Scientist: A tryptophan sits in a loop at this site, on a surface it shares with leucines and many acidic side chains. The target is a LicD/FKTN/FKRP nucleotidyltransferase domain-containing protein from Bacteroidota, possibly just one domain of it, and the design is a 75-residue minibinder.

The target sequence is: MNIDIKEAHRRMLYLLQSFDTVCKKHDIDYWLDYGTLLGAIRHQGFIPWDTDTDVGMLRSDYALFLEKGVPELPQDIFFQTPETEPAMAPWSWLVEARLRDRHSRYVPDKKTPAEPMQFGGLQLDLFIYDWDGKYENALSNSFERNLSESRIHLRLDEVEYLDTARFEGVEFPVPSGYDAYLTRCYGDYRTFPPEEERQIPEVVAWSV

The starting binder is: GLTLEELKTNLEDAKKNKEETEAMYEKRIEELKNSEDATPAKIAKLQKKYSRFKVYAVNVIEKYEELIKEEEAKQ

Structure prediction before any mutation:
Amino acid sequence: MNIDIKEAHRRMLYLLQSFDTVCKKHDIDYWLDYGTLLGAIRHQGFIPWDTDTDVGMLRSDYALFLEKGVPELPQDIFFQTPETEPAMAPWSWLVEARLRDRHSRYVPDKKTPAEPMQFGGLQLDLFIYDWDGKYENALSNSFERNLSESRIHLRLDEVEYLDTARFEGVEFPVPSGYDAYLTRCYGDYRTFPPEEERQIPEVVAWSV
Amino acid sequence: GLTLEELKTNLEDAKKNKEETEAMYEKRIEELKNSEDATPAKIAKLQKKYSRFKVYAVNVIEKYEELIKEEEAKQ
Repeated sequence: MNIDIKEAHRRMLYLLQSFDTVCKKHDIDYWLDYGTLLGAIRHQGFIPWDTDTDVGMLRSDYALFLEKGVPELPQDIFFQTPETEPAMAPWSWLVEARLRDRHSRYVPDKKTPAEPMQFGGLQLDLFIYDWDGKYENALSNSFERNLSESRIHLRLDEVEYLDTARFEGVEFPVPSGYDAYLTRCYGDYRTFPPEEERQIPEVVAWSV
Repeated sequence: GLTLEELKTNLEDAKKNKEETEAMYEKRIEELKNSEDATPAKIAKLQKKYSRFKVYAVNVIEKYEELIKEEEAKQ
């Protein structure tokens, strides 16, 4: 029926652990990214009001994930791309791929508009990075490339070696340069945002 | 599907991306090797990323070359 934030986090952790399992098996590198990375460092888990999960990976690792990882994902996870679900195509400029929980569907609200896709469950976003040439050793993903004034610039030297951080009691890979990266993304990221931005929705998703 | 002209543009873009990205990796590897913070493990990790990129980039170029050949055969 209704999925609250705690249950949503539990299901999103399952998505993340399933992803980690197949990536680790095939020596595919990735890292926690954006709000998930921030959560790992600042909260040792999900930011309390966070309703999705994010990882980053280099395109060459993503290609290996497509070949070897996707076929081994558990049945309750849908791998969503414009190829596997064409209705996603208008959204693919933001995020090229997602893992979706087949057994949930996000409740639309101001932050989460209704989606036309058949698979609209709780999600793990895959941000795919290429060298973009703006800065020496700079990497960018489709989201950043489509927002021409993006201030977020991950660098190869920040992910050429990966550390680990505890997230919901489990260790996950993080950029070795996470401090510099998070500072560029969020400024003083240890400071919590204003209270109005910290509101936890009562219902995140419906069971399906 | 993509037009022949779009495929040819994509092929040239893939070749340019390969050359520029390889130059970046080669420069970064050299910088790391000359760094006082370098370890054999860090160098090996970066070399592995470079090797994985090379395989990927060749595959992309070969895919576009095949698509172009197929499209030209229709003319």

Colleague: Every structure and binding effect we discuss is inferred by computation, and none is measured. Each variant is compared with the working design, meaning the best one so far.

Scientist: Binder Lys45, in helix 2, only grazes the target's Glu160 and Tyr161. What does Lys45→Arg do?

Colleague: Predicted binding is essentially unchanged, so lysine stays. Arginine brushes the same residues just as lightly, which suggests that one long, positive side chain does much the same as another here.

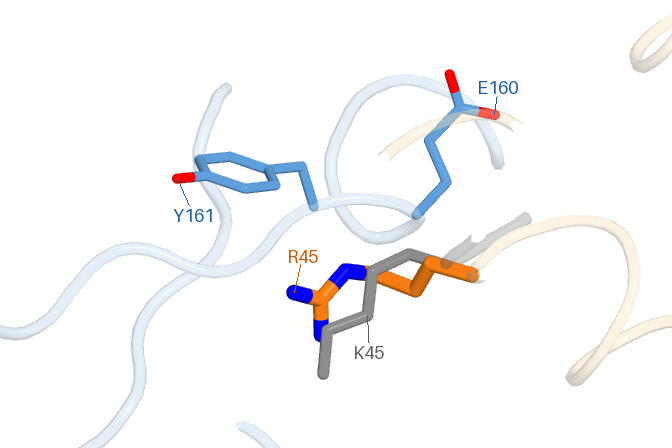
Lys45→Arg beside target Glu160 and Tyr161, with the old side chain in gray, the new one in orange and target residues in blue. Here and below, any dashes link polar atoms that lie close in one sampled model; the text counts only contacts that most of the models share.

Scientist: In helix 1, binder Arg28 rests against the target's Leu156 and forms a salt bridge with its Glu160. How does Arg28→Asn fare?

Colleague: It is predicted to weaken binding severely and is dropped. The variant has no reliable bound arrangement, so I can't describe its contacts. Asparagine is short and neutral, and probably supplies neither the charge for Glu160 nor the hydrocarbon stem that covers Leu156.

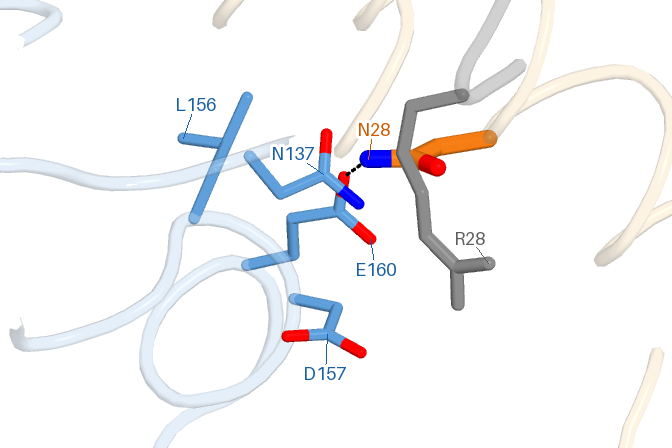
Arg28→Asn with target Asn137, Leu156, Asp157 and Glu160.

Scientist: Binder Tyr56, in helix 2, lies against the target's helical residues Arg59, Ser60 and Ala63. What about Tyr56→Glu?

Colleague: That variant is expected to be a much weaker binder, and tyrosine stays. Its placement on the target is uncertain. Glutamate could in principle pair with Arg59, but it gives up a broad ring and brings negative charge to an already acidic site. Either might explain the loss.

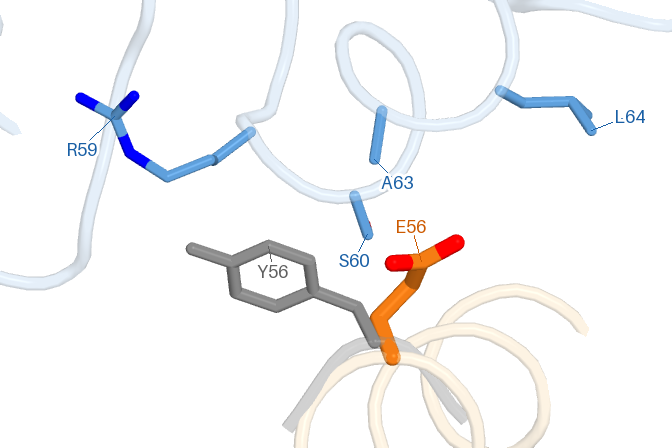
Tyr56→Glu, overlaid on the earlier design's pose, with target Arg59, Ser60, Ala63 and Leu64.

Scientist: A turn away, binder Arg52 hydrogen-bonds to the backbone of target Asp27, forms a salt bridge with Asp61, and nestles against Ser60, Asp61 and Leu64. What happens with Arg52→Lys?

Colleague: Predicted binding is sharply reduced, so arginine remains. No dependable complex emerges. Lysine keeps the charge, so the likely missing piece is arginine's flat guanidinium group, which reaches farther and donates hydrogen bonds in several directions.

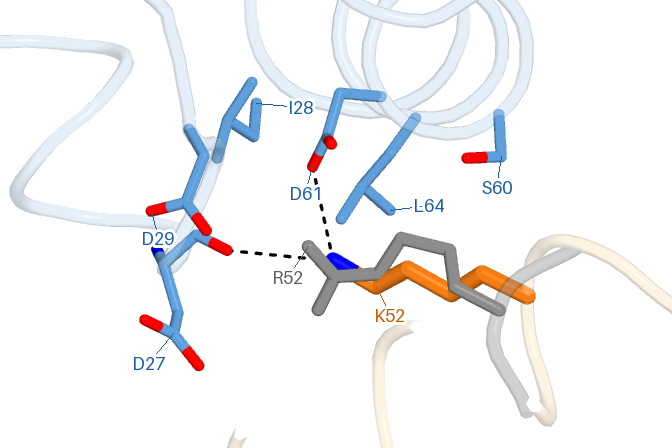
Arg52→Lys among target Asp27, Ile28, Asp29, Ser60, Asp61 and Leu64.

Scientist: Its neighbor in the binder, Phe53, makes only glancing contact with target Ser60. And Phe53→Tyr?

Colleague: The predicted effect is neutral, and the working design keeps phenylalanine. Tyrosine also just skims Ser60, so its added hydroxyl seems to find nothing useful to do.

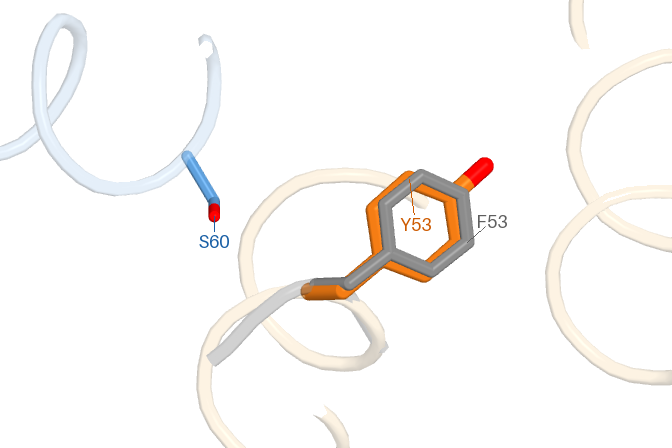
Phe53→Tyr near target Ser60.

Scientist: Binder Leu46, in helix 2, leans on target Glu160. What comes of Leu46→Ile?

Colleague: Predicted binding stays about level, so leucine is retained. Isoleucine leans on Glu160 too, and binder Lys48 gains a salt bridge to target Asp29 without evident benefit. Either branched hydrocarbon appears to fill this space adequately.

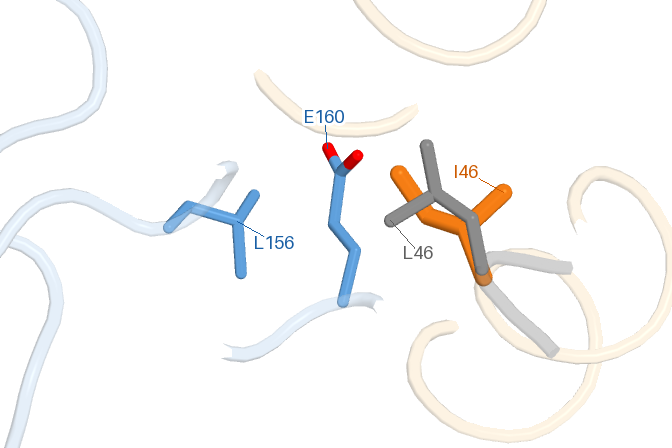
Leu46→Ile with target Leu156 and Glu160.

Scientist: Farther along that helix, binder Ile61 has no lasting contact with the target. What does Ile61→Leu do?

Colleague: It is predicted to diminish binding greatly and is discarded. Leucine has no lasting contact either, so the interface doesn't explain this. The different branching may disturb how the binder's helices fit together, but that is conjecture.

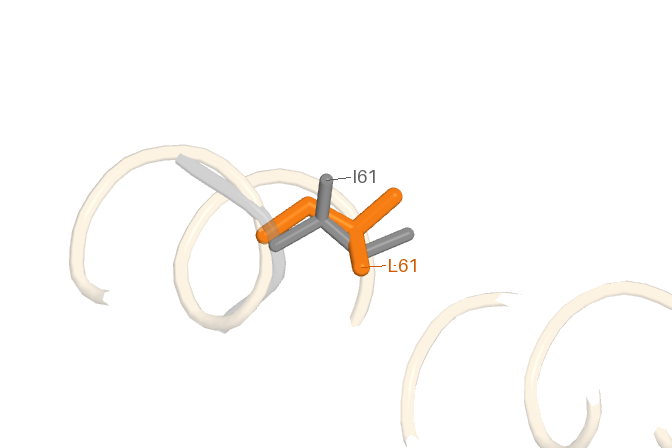
Ile61→Leu, with no target residue near enough to show.

Scientist: Binder Thr21, in helix 1, just brushes the target's loop tryptophan, Trp131. How about Thr21→Ile?

Colleague: The predicted effect is negative, so threonine stays. Isoleucine does settle more fully against Trp131, which leaves the loss unexplained by contacts alone. Perhaps its bulk hinders binder Glu20 and Met24, which already lie against that tryptophan.

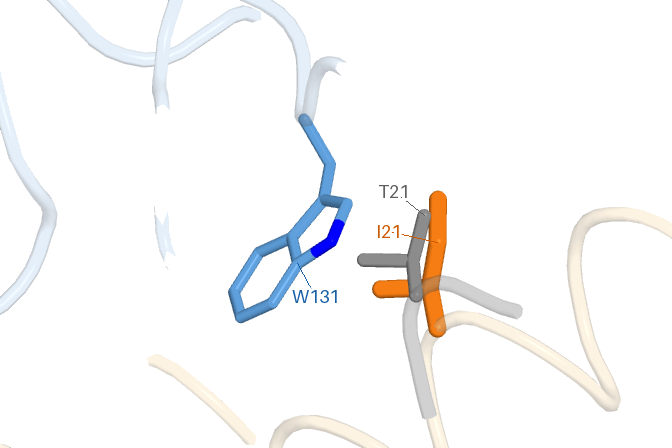
Thr21→Ile beside target Trp131.

Scientist: Binder Lys42, early in helix 2, lies against target Tyr161. What is the result of Lys42→Arg?

Colleague: It is predicted to strengthen binding, and this variant becomes the working design. Arginine lies against the same tyrosine and finds no new partner. A plausible reason for the gain is that its flat, charged end suits an aromatic ring better than lysine's compact amine does.

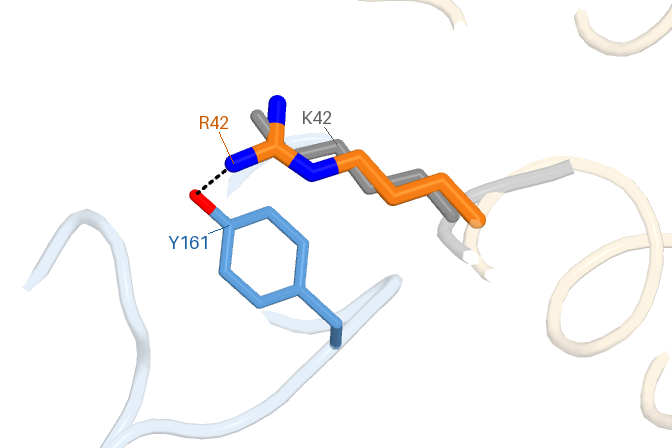
Lys42→Arg beside target Tyr161.

Scientist: In this working design, binder Arg52 has salt bridges to both Asp27 and Asp61 of the target, along with its backbone hydrogen bond and its packing. What about Arg52→Asn?

Colleague: Predicted binding is greatly reduced, and arginine stays. Asparagine keeps only the contact with target Leu64. Binder Lys45 and Lys49 gain salt bridges to target Asp29 and Asp61, respectively, while Lys49 loses its packing against target Glu160 and binder Tyr56 comes off target Ser60. The new charge pairs apparently cannot replace what arginine provides.

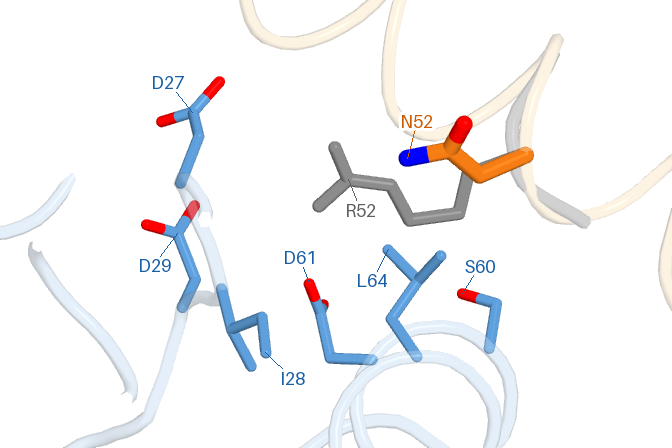
Arg52→Asn among target Asp27, Ile28, Asp29, Ser60, Asp61 and Leu64.

Scientist: Binder Tyr25, in helix 1, sits against target Leu156. How does Tyr25→Trp turn out?

Colleague: It is expected to give a weaker binder, so it isn't kept. Tryptophan reaches the target's Leu58 and Trp131 as well as Leu156, and binder Lys45 pairs with target Asp29. These added contacts don't account for a loss, though the larger ring may fit only with some strain.

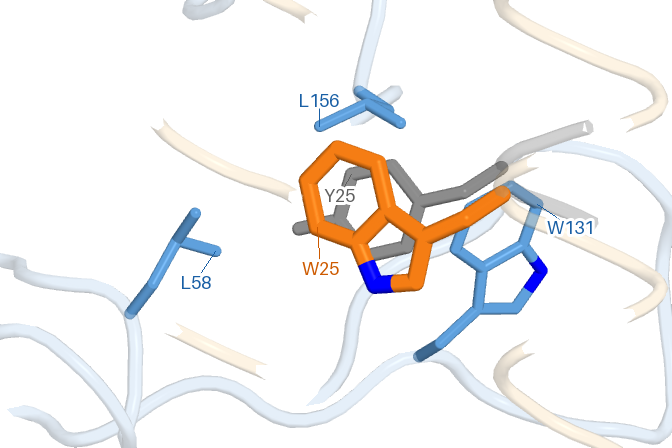
Tyr25→Trp with target Leu58, Trp131 and Leu156.

Scientist: Binder Ala41, early in helix 2, makes no consistent contact with the target. What does Ala41→Glu do?

Colleague: Predicted binding is improved, and Glu41 joins Arg42 in the working design. Glutamate makes no consistent contact either, so the interface offers no explanation. It might steady the binder itself, since negative charge is often favorable near a helix's amino end.

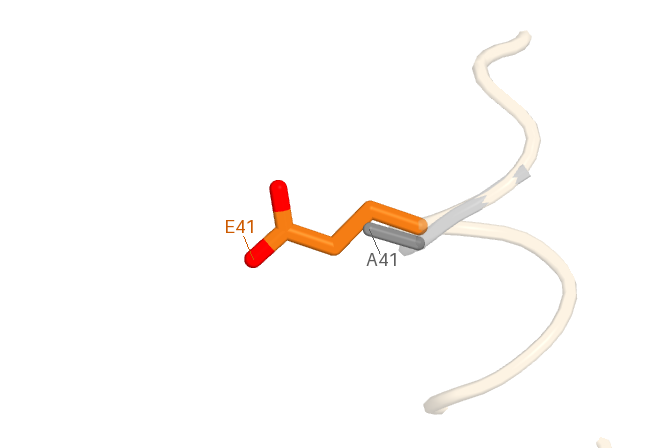
Ala41→Glu, with no target residue close enough to draw.

Scientist: With Glu41 in place, binder Arg52 still links the target's Asp27 and Asp61 and rests on its Ser60 and Leu64. What does Arg52→Asn do in this background?

Colleague: It is predicted to weaken binding, plainly though less drastically than before, and is again set aside. Asparagine merely grazes Ser60 and Leu64. Binder Lys45 gains a salt bridge to target Asp29, which seemingly cannot offset losing the grip on Asp27 and Asp61.

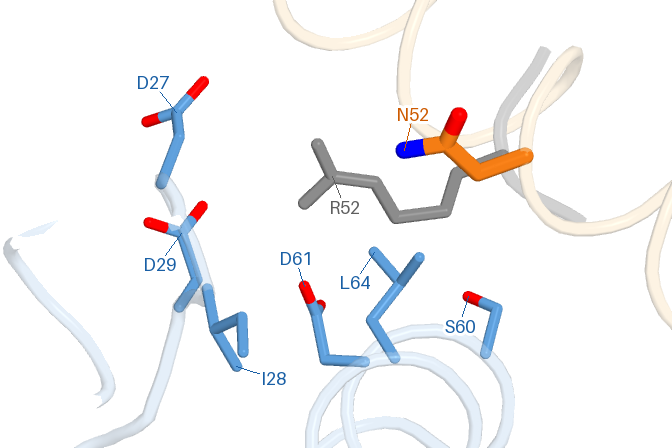
Arg52→Asn in the Glu41 background, with target Asp27, Ile28, Asp29, Ser60, Asp61 and Leu64.

Scientist: Binder Glu66, far along helix 2, has no stable partner on the target. And Glu66→Arg?

Colleague: Predicted binding is about the same, so glutamate remains. Arginine finds no partner either. Added positive charge probably does little this far from the target's acidic residues.

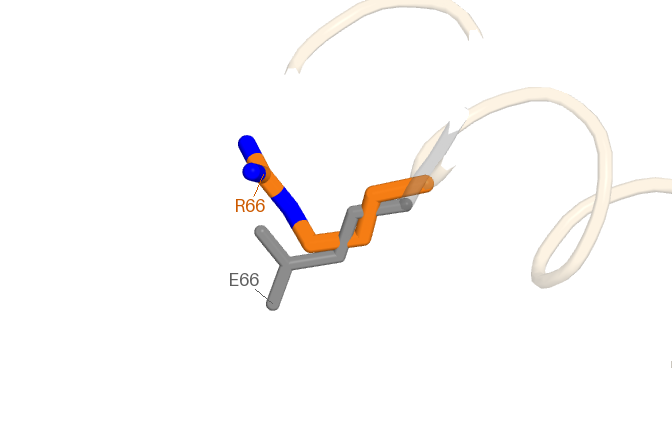
Glu66→Arg, with no target residue near enough to appear.

Scientist: Back at binder Arg52, with its bonds to target Asp27 and Asp61 and its packing against Ser60 and Leu64, what follows from Arg52→Thr?

Colleague: The predicted effect is strongly negative, and arginine is retained. The variant can't be placed on the target with confidence. Threonine is presumably too short to span the aspartates, and it has no charge to attract them.

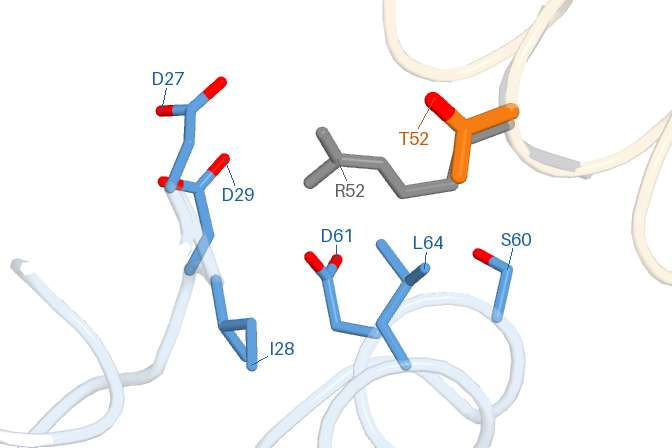
Arg52→Thr, overlaid on the earlier design's pose, with target Asp27, Ile28, Asp29, Ser60, Asp61 and Leu64.

Scientist: Binder Lys49, in helix 2, forms a salt bridge with target Asp29 and lies along the target's Leu58 and Glu160. What about Lys49→Arg?

Colleague: There is no appreciable change in predicted binding, so lysine stays. Arginine keeps those contacts and adds a hydrogen bond to the backbone of target Val159. Binder Lys45 pairs with target Asp29, binder Lys48 settles against target Asp27, and binder Glu31 is no longer close to the like-charged target Glu136. However, binder Tyr25 loses touch with target Leu156, so the gains and the loss may cancel.

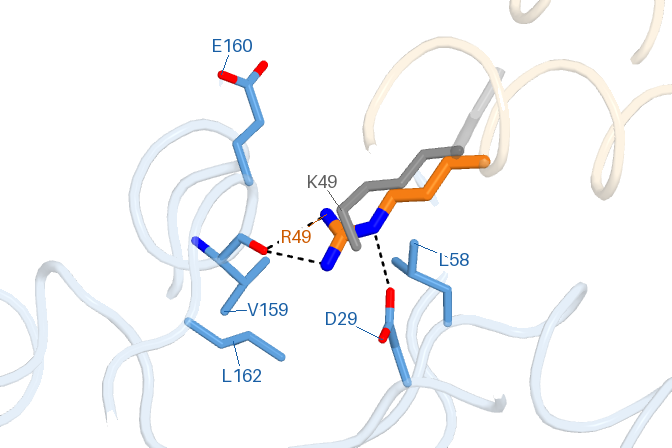
Lys49→Arg with target Asp29, Leu58, Val159, Glu160 and Leu162.

Scientist: Binder Lys45 still only skims the target's Glu160 and Tyr161. How does Lys45→Ala fare?

Colleague: It is predicted to boost binding, and Ala45 enters the working design. Alanine skims the same residues, while binder Lys49 gains a hydrogen bond to the backbone of target Glu160. Alanine favors helices, and removing a long, positive side chain may ease crowding or repulsion between binder Arg42 and Lys49. That would also fit arginine making no difference here.

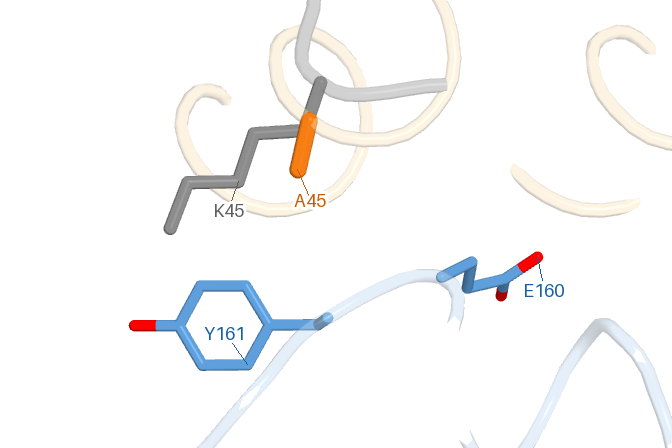
Lys45→Ala beside target Glu160 and Tyr161.

Scientist: Binder Asp37, in the loop between the helices, has no persistent contact with the target. What does Asp37→Glu do?

Colleague: The predicted effect is negligible, and aspartate stays. Glutamate doesn't engage the target either, and a slightly longer side chain of the same charge probably matters little there.

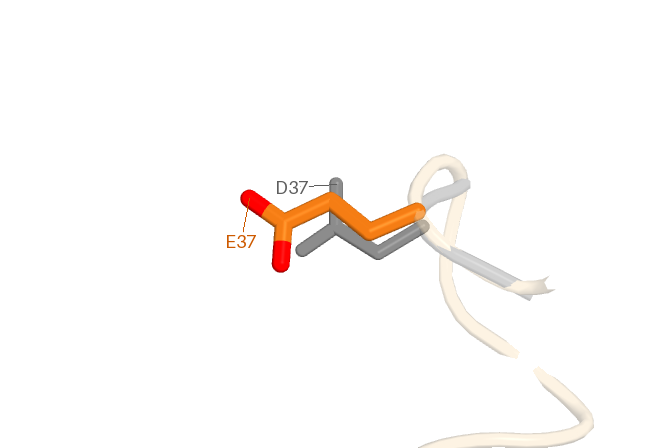
Asp37→Glu, with no target residue close enough to show.

Scientist: Which design comes out best overall?

Colleague: The one carrying Ala41→Glu, Lys42→Arg and Lys45→Ala. It is expected to be a much stronger binder than the starting design, and its interface is modelled with confidence.

Its sequence is: GLTLEELKTNLEDAKKNKEETEAMYEKRIEELKNSEDATPERIAALQKKYSRFKVYAVNVIEKYEELIKEEEAKQ

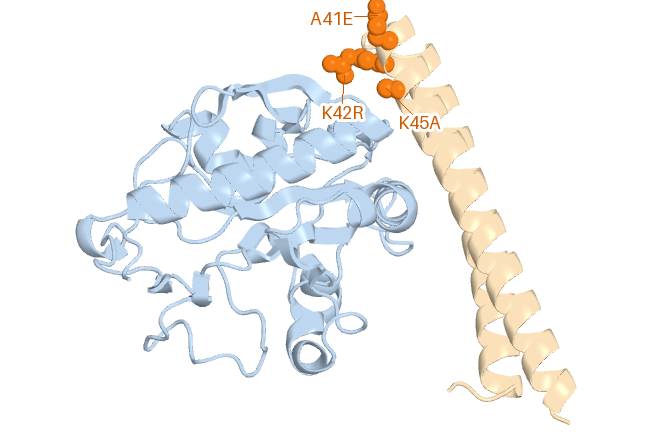
The whole final complex, with the target in pale blue, the binder in pale orange and the binder's changed side chains, Glu41, Arg42 and Ala45, as orange spheres.

Scientist: So what does this target want from a binder?

Colleague: The predictions favor long, positive side chains placed where they can both pack and reach an acid. Binder position 52 calls for arginine, spanning target Asp27 and Asp61, since lysine, asparagine and threonine all fall short. Binder Arg28 appears to play a similar part at target Leu156 and Glu160. At binder position 49, either lysine or arginine serves target Asp29.

They also favor the binder's Tyr56 against target Arg59, Ser60 and Ala63, and its Arg42 against target Tyr161. Around the target's Trp131 and Leu156, the binder's Glu20, Thr21, Met24 and Tyr25 supply the packing, and binder position 46 accepts leucine or isoleucine. At the margin, the binder's small Ala45 and acidic Glu41 are preferred, probably for indirect reasons.

The predictions argue against shortening binder Arg28 or Arg52, putting an acid in place of Tyr56, or adding bulk at positions 21 and 25, where more contact comes with weaker predicted binding. They also favor leaving binder Ile61 alone, because even leucine is costly there despite the lack of any steady contact with the target.